# A nanobody against a helical HEAT repeat surface

A helical surface that mixes greasy, polar and charged side chains poses an awkward chemical problem: a binder has to cover the nonpolar parts without stranding polar groups away from water. The target here was a HEAT repeat domain-containing protein from a Gammaproteobacteria bacterium, and the binder was a 124-residue nanobody. All structures and changes in binding were predicted by computer, and none was measured.

Target sequence: MNREEMFMQLMAVARETPETRRQLVTILSQEAFHRQSLLGTLLEDLRMRGAPVEFIECIGFLRDDDTAARALELLRG

Starting nanobody: QVQLQESGGGLVQAGGSLKLSCTASGLTLSNYDNGWFRQIARKKREFVASIEGRSGITNYLDSVKGRFIISRDDAKNTLYLQMNSLKPEDTAVYYCAAAKYYGVDNPNNPEEYWGQGTQVTVSS

Computed backbone of the complex, before any changes:
């Protein structure tokens, strides 16, 4: 599965999971400094809790500002 | 008592370079995400660059990419901003910041500290 397919799968899963959707919208709505800091915190928390590697990788795509902006648009709609 | 103290600002001609420093006391910078911001008169404070505490991942405002370099010396507990190829539009008061979230459950309430700022003036 390529990166774009993994990203769209993450978006579909997040849209179906109200808690995840809300969390991501809140993080992605922050200005650049706080957004990156929250994403780093989320990724560390996921790693420490043993979340699936593929899920962690997908969340990591959101560090790219254009990808984050796309995600925010898809999750707010 | 936590303090962040910037230094290294000044007057420089366009095309020149400056290196800003931010020395922290009362906290260890590598336990926090660190950033540089700038404020141009009558505008909101603007993000410039950041370095994450543990990962060392850096991020930059698009207009400074390739010209500015953020770094940190953990032994001196000091954050730096090397500013190269300076332009008049880089003229601003530059602030350092340190922030940490204790989880994603409280995303609007980080532990956060700011310096007092140092003036950078780039003449044409």
């Amino acid at each position: 599965m390529n990166r774009e397919e993994m990203f769209m799968q993450l978006m579909a899963v997040a849209r179906e999971t109200p808690e995840t959707r809300r969390q991501l919208v809140t993080i992605l709505s922050q200005e650049a400094f706080h957004r990156q800091s929250l994403l780093g915190t989320l990724l560390e928390d996921l790693r420490m809790r043993g979340a699936p590697v593929e899920f962690i990788e997908c969340i990591g795509f959101l560090r790219d500002d254009d990808t984050a902006a796309r995600a925010l648009e898809l999750l707010r709609g | 008592q936590v303090q962040l103290q910037e230094s290294g600002g000044g007057l420089v001609q366009a095309g020149g370079s400056l290196k800003l420093s931010c020395t922290a006391s009362g906290l260890t910078l590598s336990n926090y995400d660190n950033g540089w911001f700038r404020q141009i008169a009558r505008k909101k404070r603007e993000f410039v660059a950041s370095i994450e505490g543990r990962s060392g991942i850096t991020n930059y405002l698009d207009s400074v990419k390739g010209r500015f370099i953020i770094s940190r010396d953990d032994a001196k507990n000091t954050l730096y901003l090397q500013m190269n190829s300076l332009k008049p539009e880089d003229t601003a008061v530059y602030y350092c910041a340190a922030a940490k979230y204790y989880g994603v459950d409280n995303p609007n309430n980080p532990e956060e500290y700011w310096g007092q700022g140092t003036q950078v003036t780039v003449s044409s």

Residues are numbered sequentially along each chain, not by an antibody scheme. Every mutation was in the nanobody, and each design was built on the running best and compared with it.

## CDR3 at the target's Phe33 and His34

The first design carried Pro110Tyr in CDR3, where the proline only grazed the target's His34. It was predicted to bind far more weakly, and the starting nanobody remained the running best. The tyrosine could not be placed with confidence, so contacts offered no explanation.

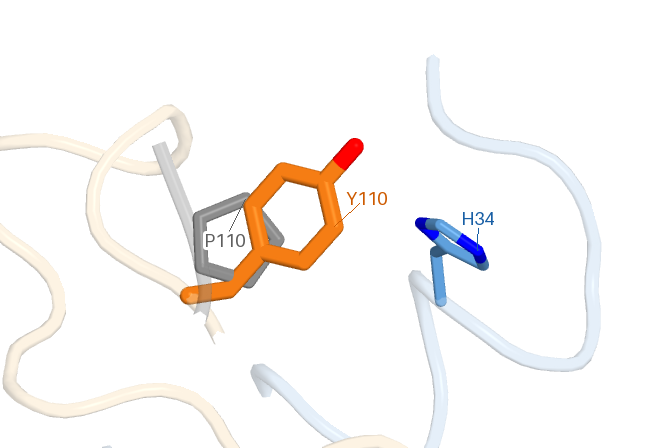
Pro110Tyr beside the target's His34, with the old side chain in gray, the new one in orange and target residues in blue. These views use one predicted model apiece and draw its polar contacts as dashes; the discussion ignores those that don't recur across predictions.

The next design combined Pro110Tyr with Arg54Lys and Ala99Leu. Arg54 in CDR2 had formed a salt bridge with the target's Glu44, and Ala99 in CDR3 had rested on the target's Phe33. Predicted affinity rose, and all three mutations were carried forward.

Lys54 kept the salt bridge, Leu99 reached across the target's Phe33, His34 and Ser37, and Tyr110 now lay against His34. The nanobody's Ser50 and Asn59 also gained hydrogen bonds to the target's Gln36. Leucine may have filled space that alanine left empty and helped seat the tyrosine, but no single mutation could be credited.

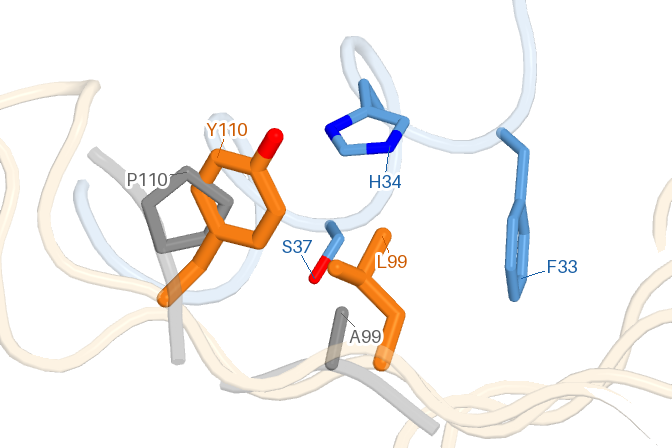
Ala99Leu and Pro110Tyr with the target's Phe33, His34 and Ser37.

## CDR2 at the target's Arg63

Glu52Asp shortened an acidic side chain that formed a salt bridge with the target's Arg63. Predicted affinity hardly moved, and the mutation was not kept. Aspartate made the same bridge, suggesting that either acid could reach, while the nanobody's Ser50 lost its hydrogen bond to the target's Gln36.

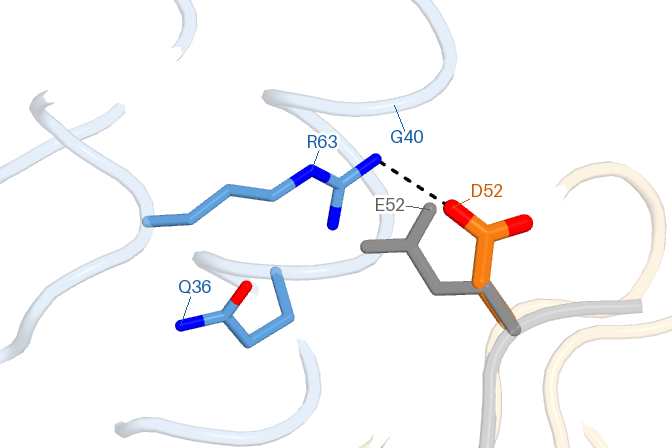
Glu52Asp with the target's Gln36, Gly40 and Arg63.

Ile57Tyr replaced a residue that leaned on the same arginine. This design was predicted to bind more tightly and became the running best. Tyr57 also packed against the target's Arg63, and the hydrogen bond from the nanobody's Ser50 was again absent. An aromatic ring offers a broad face to arginine's flat, charged end, which may explain its advantage over isoleucine.

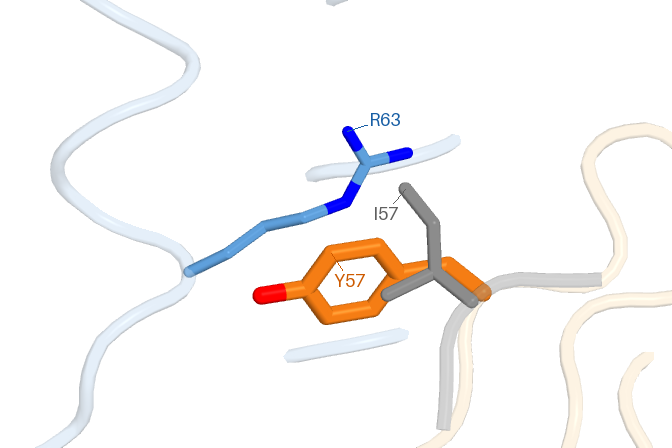
Ile57Tyr next to the target's Arg63.

## CDR1 at the target's Ser37

The nanobody's Asp33 sat against the target's Ser37 and hydrogen bonded to it. With Asp33Ser, predicted affinity fell, so aspartate stayed. Serine preserved the bond and also touched the target's Phe33, but the framework's Phe47 lost contact with the target's Ala32. A neutral hydroxyl may be a poorer partner for Ser37 than a carboxylate, and new hydrogen bonds elsewhere evidently did not compensate.

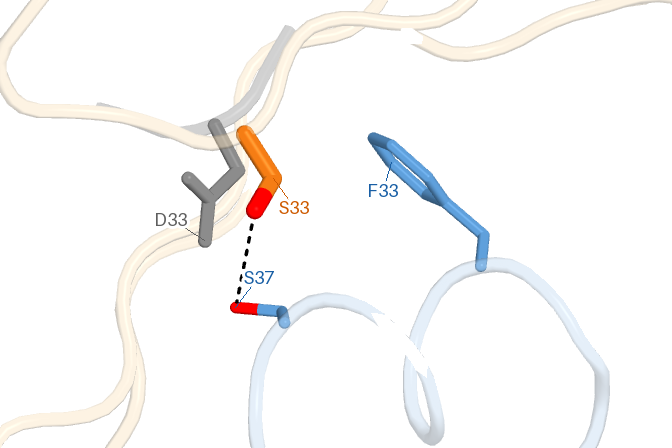
Asp33Ser with the target's Phe33 and Ser37.

Asp33Gly removed that hydrogen-bonding side chain altogether. The predicted effect was strongly negative, and the design was dropped. Glycine scarcely met the target's Phe33 and Ser37, and the nanobody's Phe47 came away from both Ala32 and Phe33 of the target. The order of aspartate, serine and glycine suggested that this position needs a polar partner for Ser37, preferably an acid.

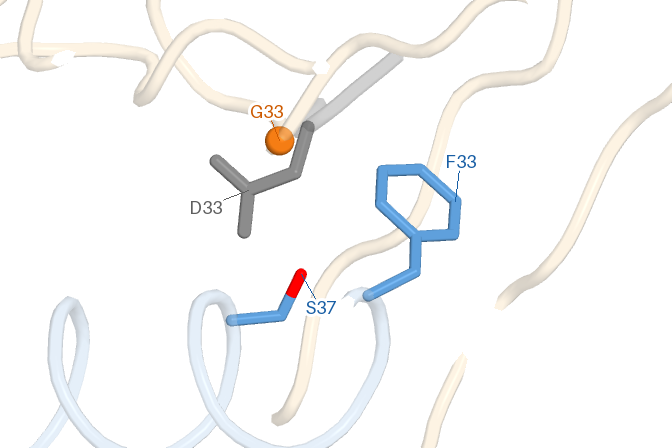
Asp33Gly with the target's Phe33 and Ser37.

## The central helix and the loops around it

One design joined Ser50Val, Glu52Tyr and Tyr101Gln. Ser50 had touched the target's Phe33, and Glu52 had paired with its Arg63. Tyr101 had lain along the target's His34, Ser37, Leu38 and Thr41, with a hydrogen bond to His34. The combination was expected to hurt binding badly and was set aside.

Val50 and Tyr52 both met the target's Gln36, with Tyr52 hydrogen bonding to it and touching Gly40, but the salt bridge was gone. Gln101 kept the bond to the target's His34 yet packed only against Leu38. Losing the charge pair or the ring's broad coverage could each have been costly, and their effects could not be separated.

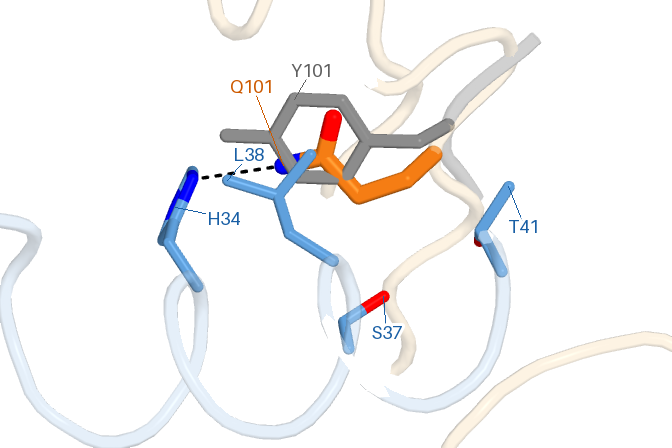
Tyr101Gln with the target's His34, Ser37, Leu38 and Thr41.

Leu99Tyr put an aromatic ring where leucine had spanned the target's Phe33, His34 and Ser37. Predicted affinity fell sharply, and leucine was retained. Tyr99 still met Phe33 and Ser37, but neither it nor the nanobody's Tyr101 packed against His34 any longer. The ring was probably too large for the space and displaced its neighbors.

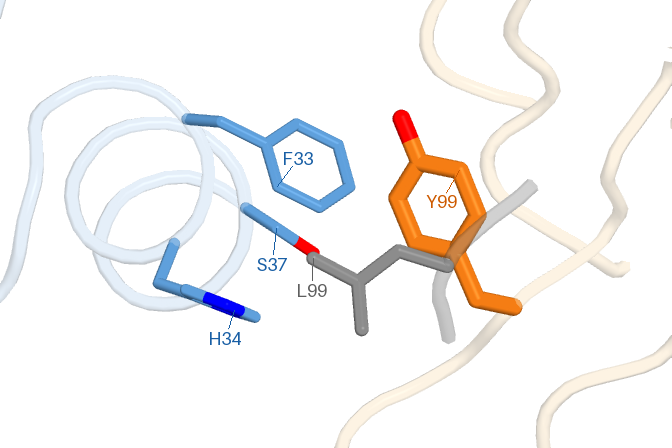
Leu99Tyr with the target's Phe33, His34 and Ser37.

Tyr110Asn exchanged the ring lying on the target's His34 for a small amide. The design was predicted to bind much more weakly and was discarded. Asn110 found no lasting contact, and the nanobody's Tyr101 lost its hydrogen bond to His34. Tyr110 thus appeared important in this background, although introducing it alone had been predicted to hurt. Its value probably depended on the mutations that came with it, most plausibly the nearby Leu99.

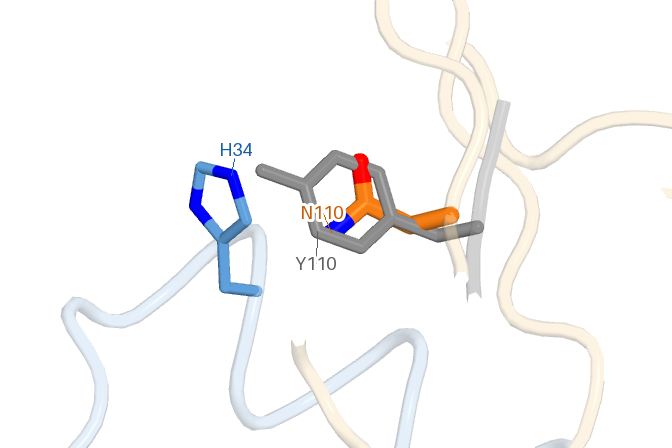
Tyr110Asn beside the target's His34.

Gly103Val added a branched side chain at a CDR3 position that just brushed the target's Leu38 and Thr41. The predicted effect was large and negative, so glycine remained. Valine made equally faint contact, and the contacts did not account for the drop. The loop may need a backbone shape that glycine adopts easily and valine resists.

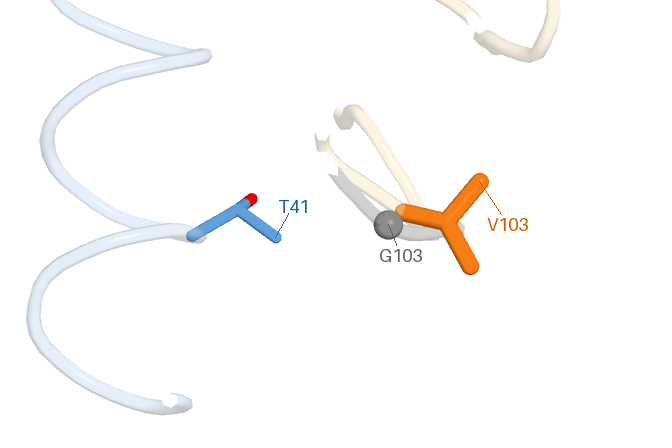
Gly103Val near the target's Thr41.

Asp105Glu lengthened an acid that had only fleeting contact with the target's Gln23. The predicted effect was negligible, and the running best stood. Glutamate skimmed the target's Arg49 instead, without forming a salt bridge. Both acids probably faced mostly water, where length matters little.

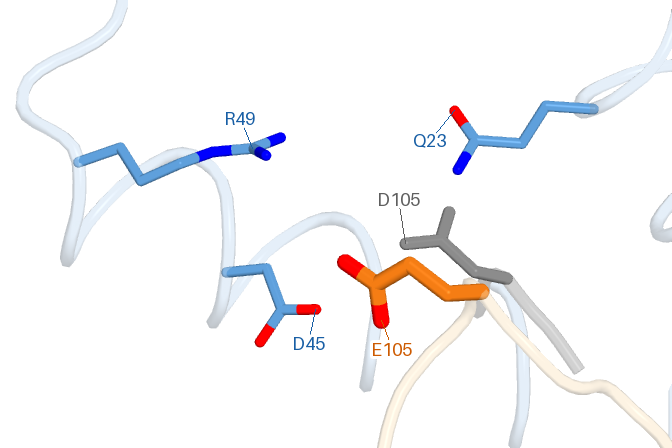
Asp105Glu with the target's Gln23, Asp45 and Arg49.

In CDR1, Asn34Leu altered a residue at the very edge of the target's Phe33. The design was predicted to bind about as well as the running best and was not adopted. Leucine came no closer to real packing, so its greasier surface apparently had little to cover.

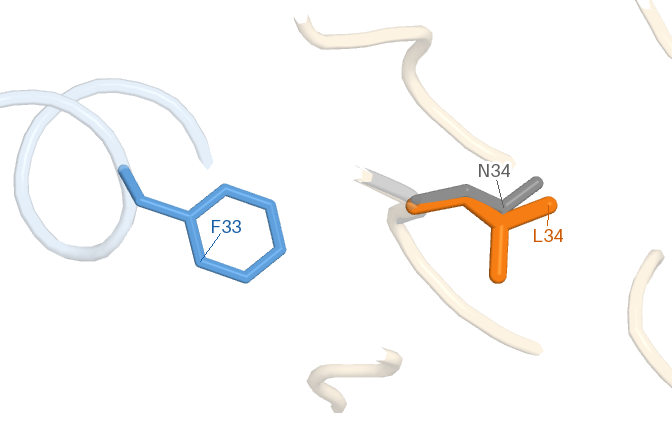
Asn34Leu near the target's Phe33.

Leu99Val shortened the side chain that bridged the target's Phe33, His34 and Ser37. Predicted affinity dropped steeply, leaving leucine in place. Valine reached only Phe33, as the original alanine had. Taken with the tyrosine result, this pointed to a space that valine underfills and an aromatic ring overfills.

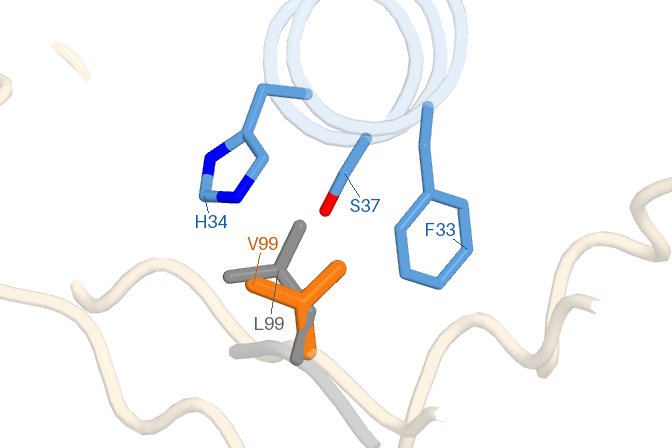
Leu99Val with the target's Phe33, His34 and Ser37.

## CDR2 and the target's charged residues

Glu52Asp was tried again, now with Tyr57 present and with the glutamate still bridging to the target's Arg63. This time the predicted effect was positive, and the design became the running best.

Asp52 held the salt bridge. The nanobody's Tyr57 gained packing against the target's Gln36 and a hydrogen bond to the backbone of Arg63, while its Asn59 bonded to the target's Asp65. The shorter acid may have let the tyrosine settle closer, which would explain why the same mutation was neutral beside isoleucine.

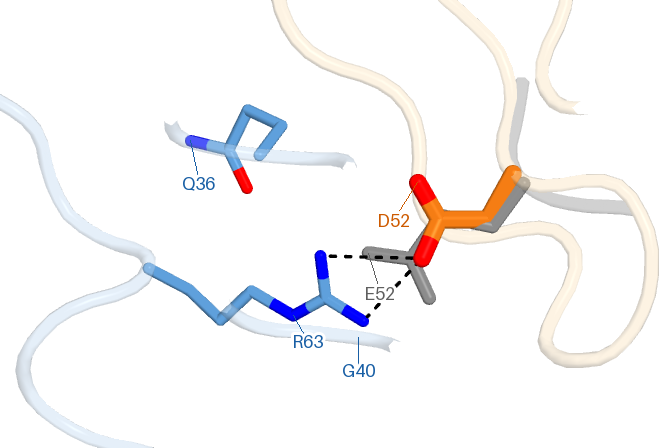
Glu52Asp with the target's Gln36, Gly40 and Arg63.

Lys54Leu removed the positive charge paired with the target's Glu44. Predicted affinity was essentially unchanged, and lysine stayed. Leucine made no persistent contact, so the salt bridge seemed to contribute little. Exposed ion pairs often gain barely more than they pay to shed water.

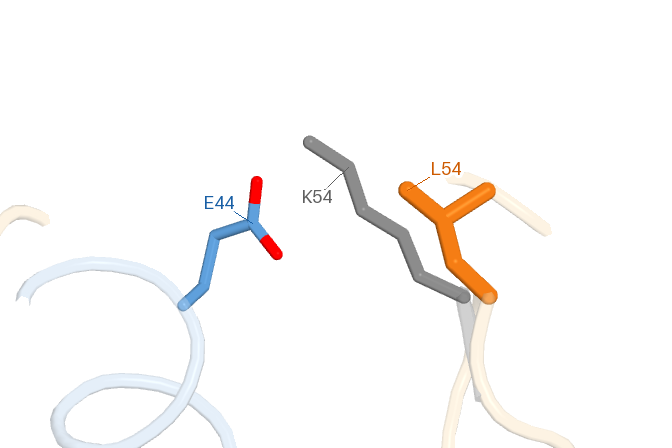
Lys54Leu near the target's Glu44.

Lys54Arg and Tyr57Ile, both returns to starting residues, were combined with Tyr101Phe. Lys54 had bridged to the target's Glu44, and Tyr57 had engaged its Gln36 and Arg63. Tyr101 had covered the target's helix from His34 to Thr41 and hydrogen bonded to His34. The design was predicted to bind far more weakly and was not kept.

Arg54 maintained the bridge, but Ile57 retained only the packing on the target's Arg63, and the nanobody's Asn59 lost its bond to Asp65. Phe101, lacking a hydroxyl, lost the bond to the target's His34 as well as contact with Thr41. Undoing Tyr57 probably explained part of the fall, though the share due to Phe101 was not isolated.

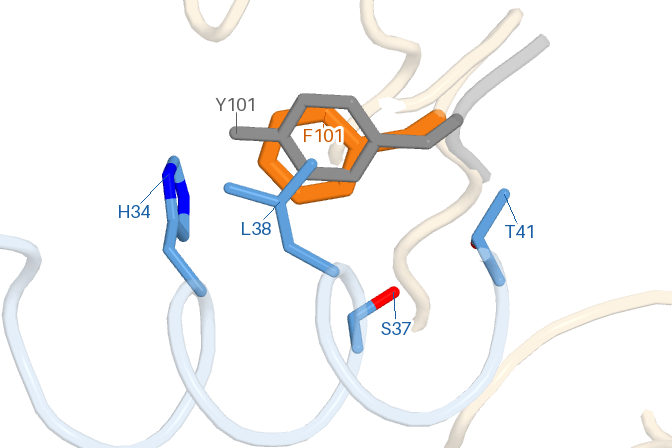
Tyr101Phe with the target's His34, Ser37, Leu38 and Thr41.

Asn59Thr changed a residue that touched the target's Gln36 and hydrogen bonded to its Asp65. Predicted affinity held level, and asparagine was kept. Threonine still met Gln36 but lacked the hydrogen bond, and the nanobody's Tyr57 lost the contacts it had gained with Asp52. That these losses cost so little cast doubt on whether those contacts alone explained the benefit of Asp52.

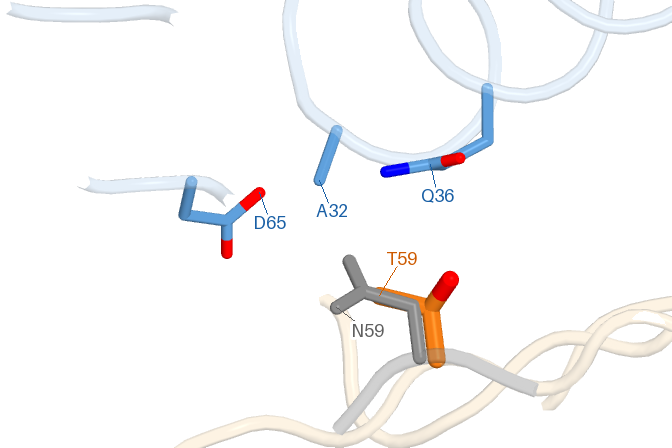
Asn59Thr with the target's Ala32, Gln36 and Asp65.

## What the target wants

The best design overall carried Glu52Asp, Arg54Lys, Ile57Tyr, Ala99Leu and Pro110Tyr. It was predicted to bind far more tightly than the starting nanobody, and its interface was modelled with confidence.

Final nanobody: QVQLQESGGGLVQAGGSLKLSCTASGLTLSNYDNGWFRQIARKKREFVASIDGKSGYTNYLDSVKGRFIISRDDAKNTLYLQMNSLKPEDTAVYYCAALKYYGVDNPNNYEEYWGQGTQVTVSS

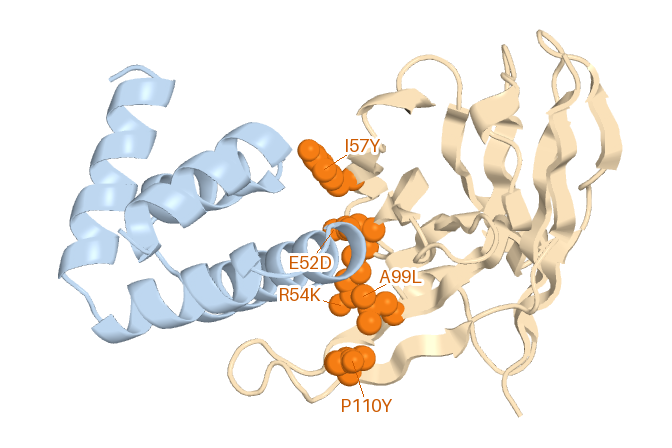
The final complex, with the target in pale blue, the nanobody in pale orange and side chains that differ from the start as orange spheres.

The predictions favored close coverage of the target's Phe33, His34 and Ser37. On the nanobody, that meant leucine at 99, tyrosine at 110 alongside it, and aspartate at 33 to hydrogen bond with the target's Ser37. The framework's Phe37 and Phe47 also packed against the target's Phe33, and Glu112 in CDR3 bonded to its His34, though none was varied. Tyr101 looked worth preserving, but it was only ever replaced together with other residues.

At the target's Arg63, the predictions favored a nanobody tyrosine at 57 paired with a short acid at 52. Nanobody positions 34, 54, 59 and 105 tolerated the single substitutions tried. The changes predicted to be worth avoiding were a much bulkier or a shorter side chain at 99, serine or glycine at 33, valine in place of Gly103, and, at 110, either asparagine or a tyrosine introduced without its accompanying mutations.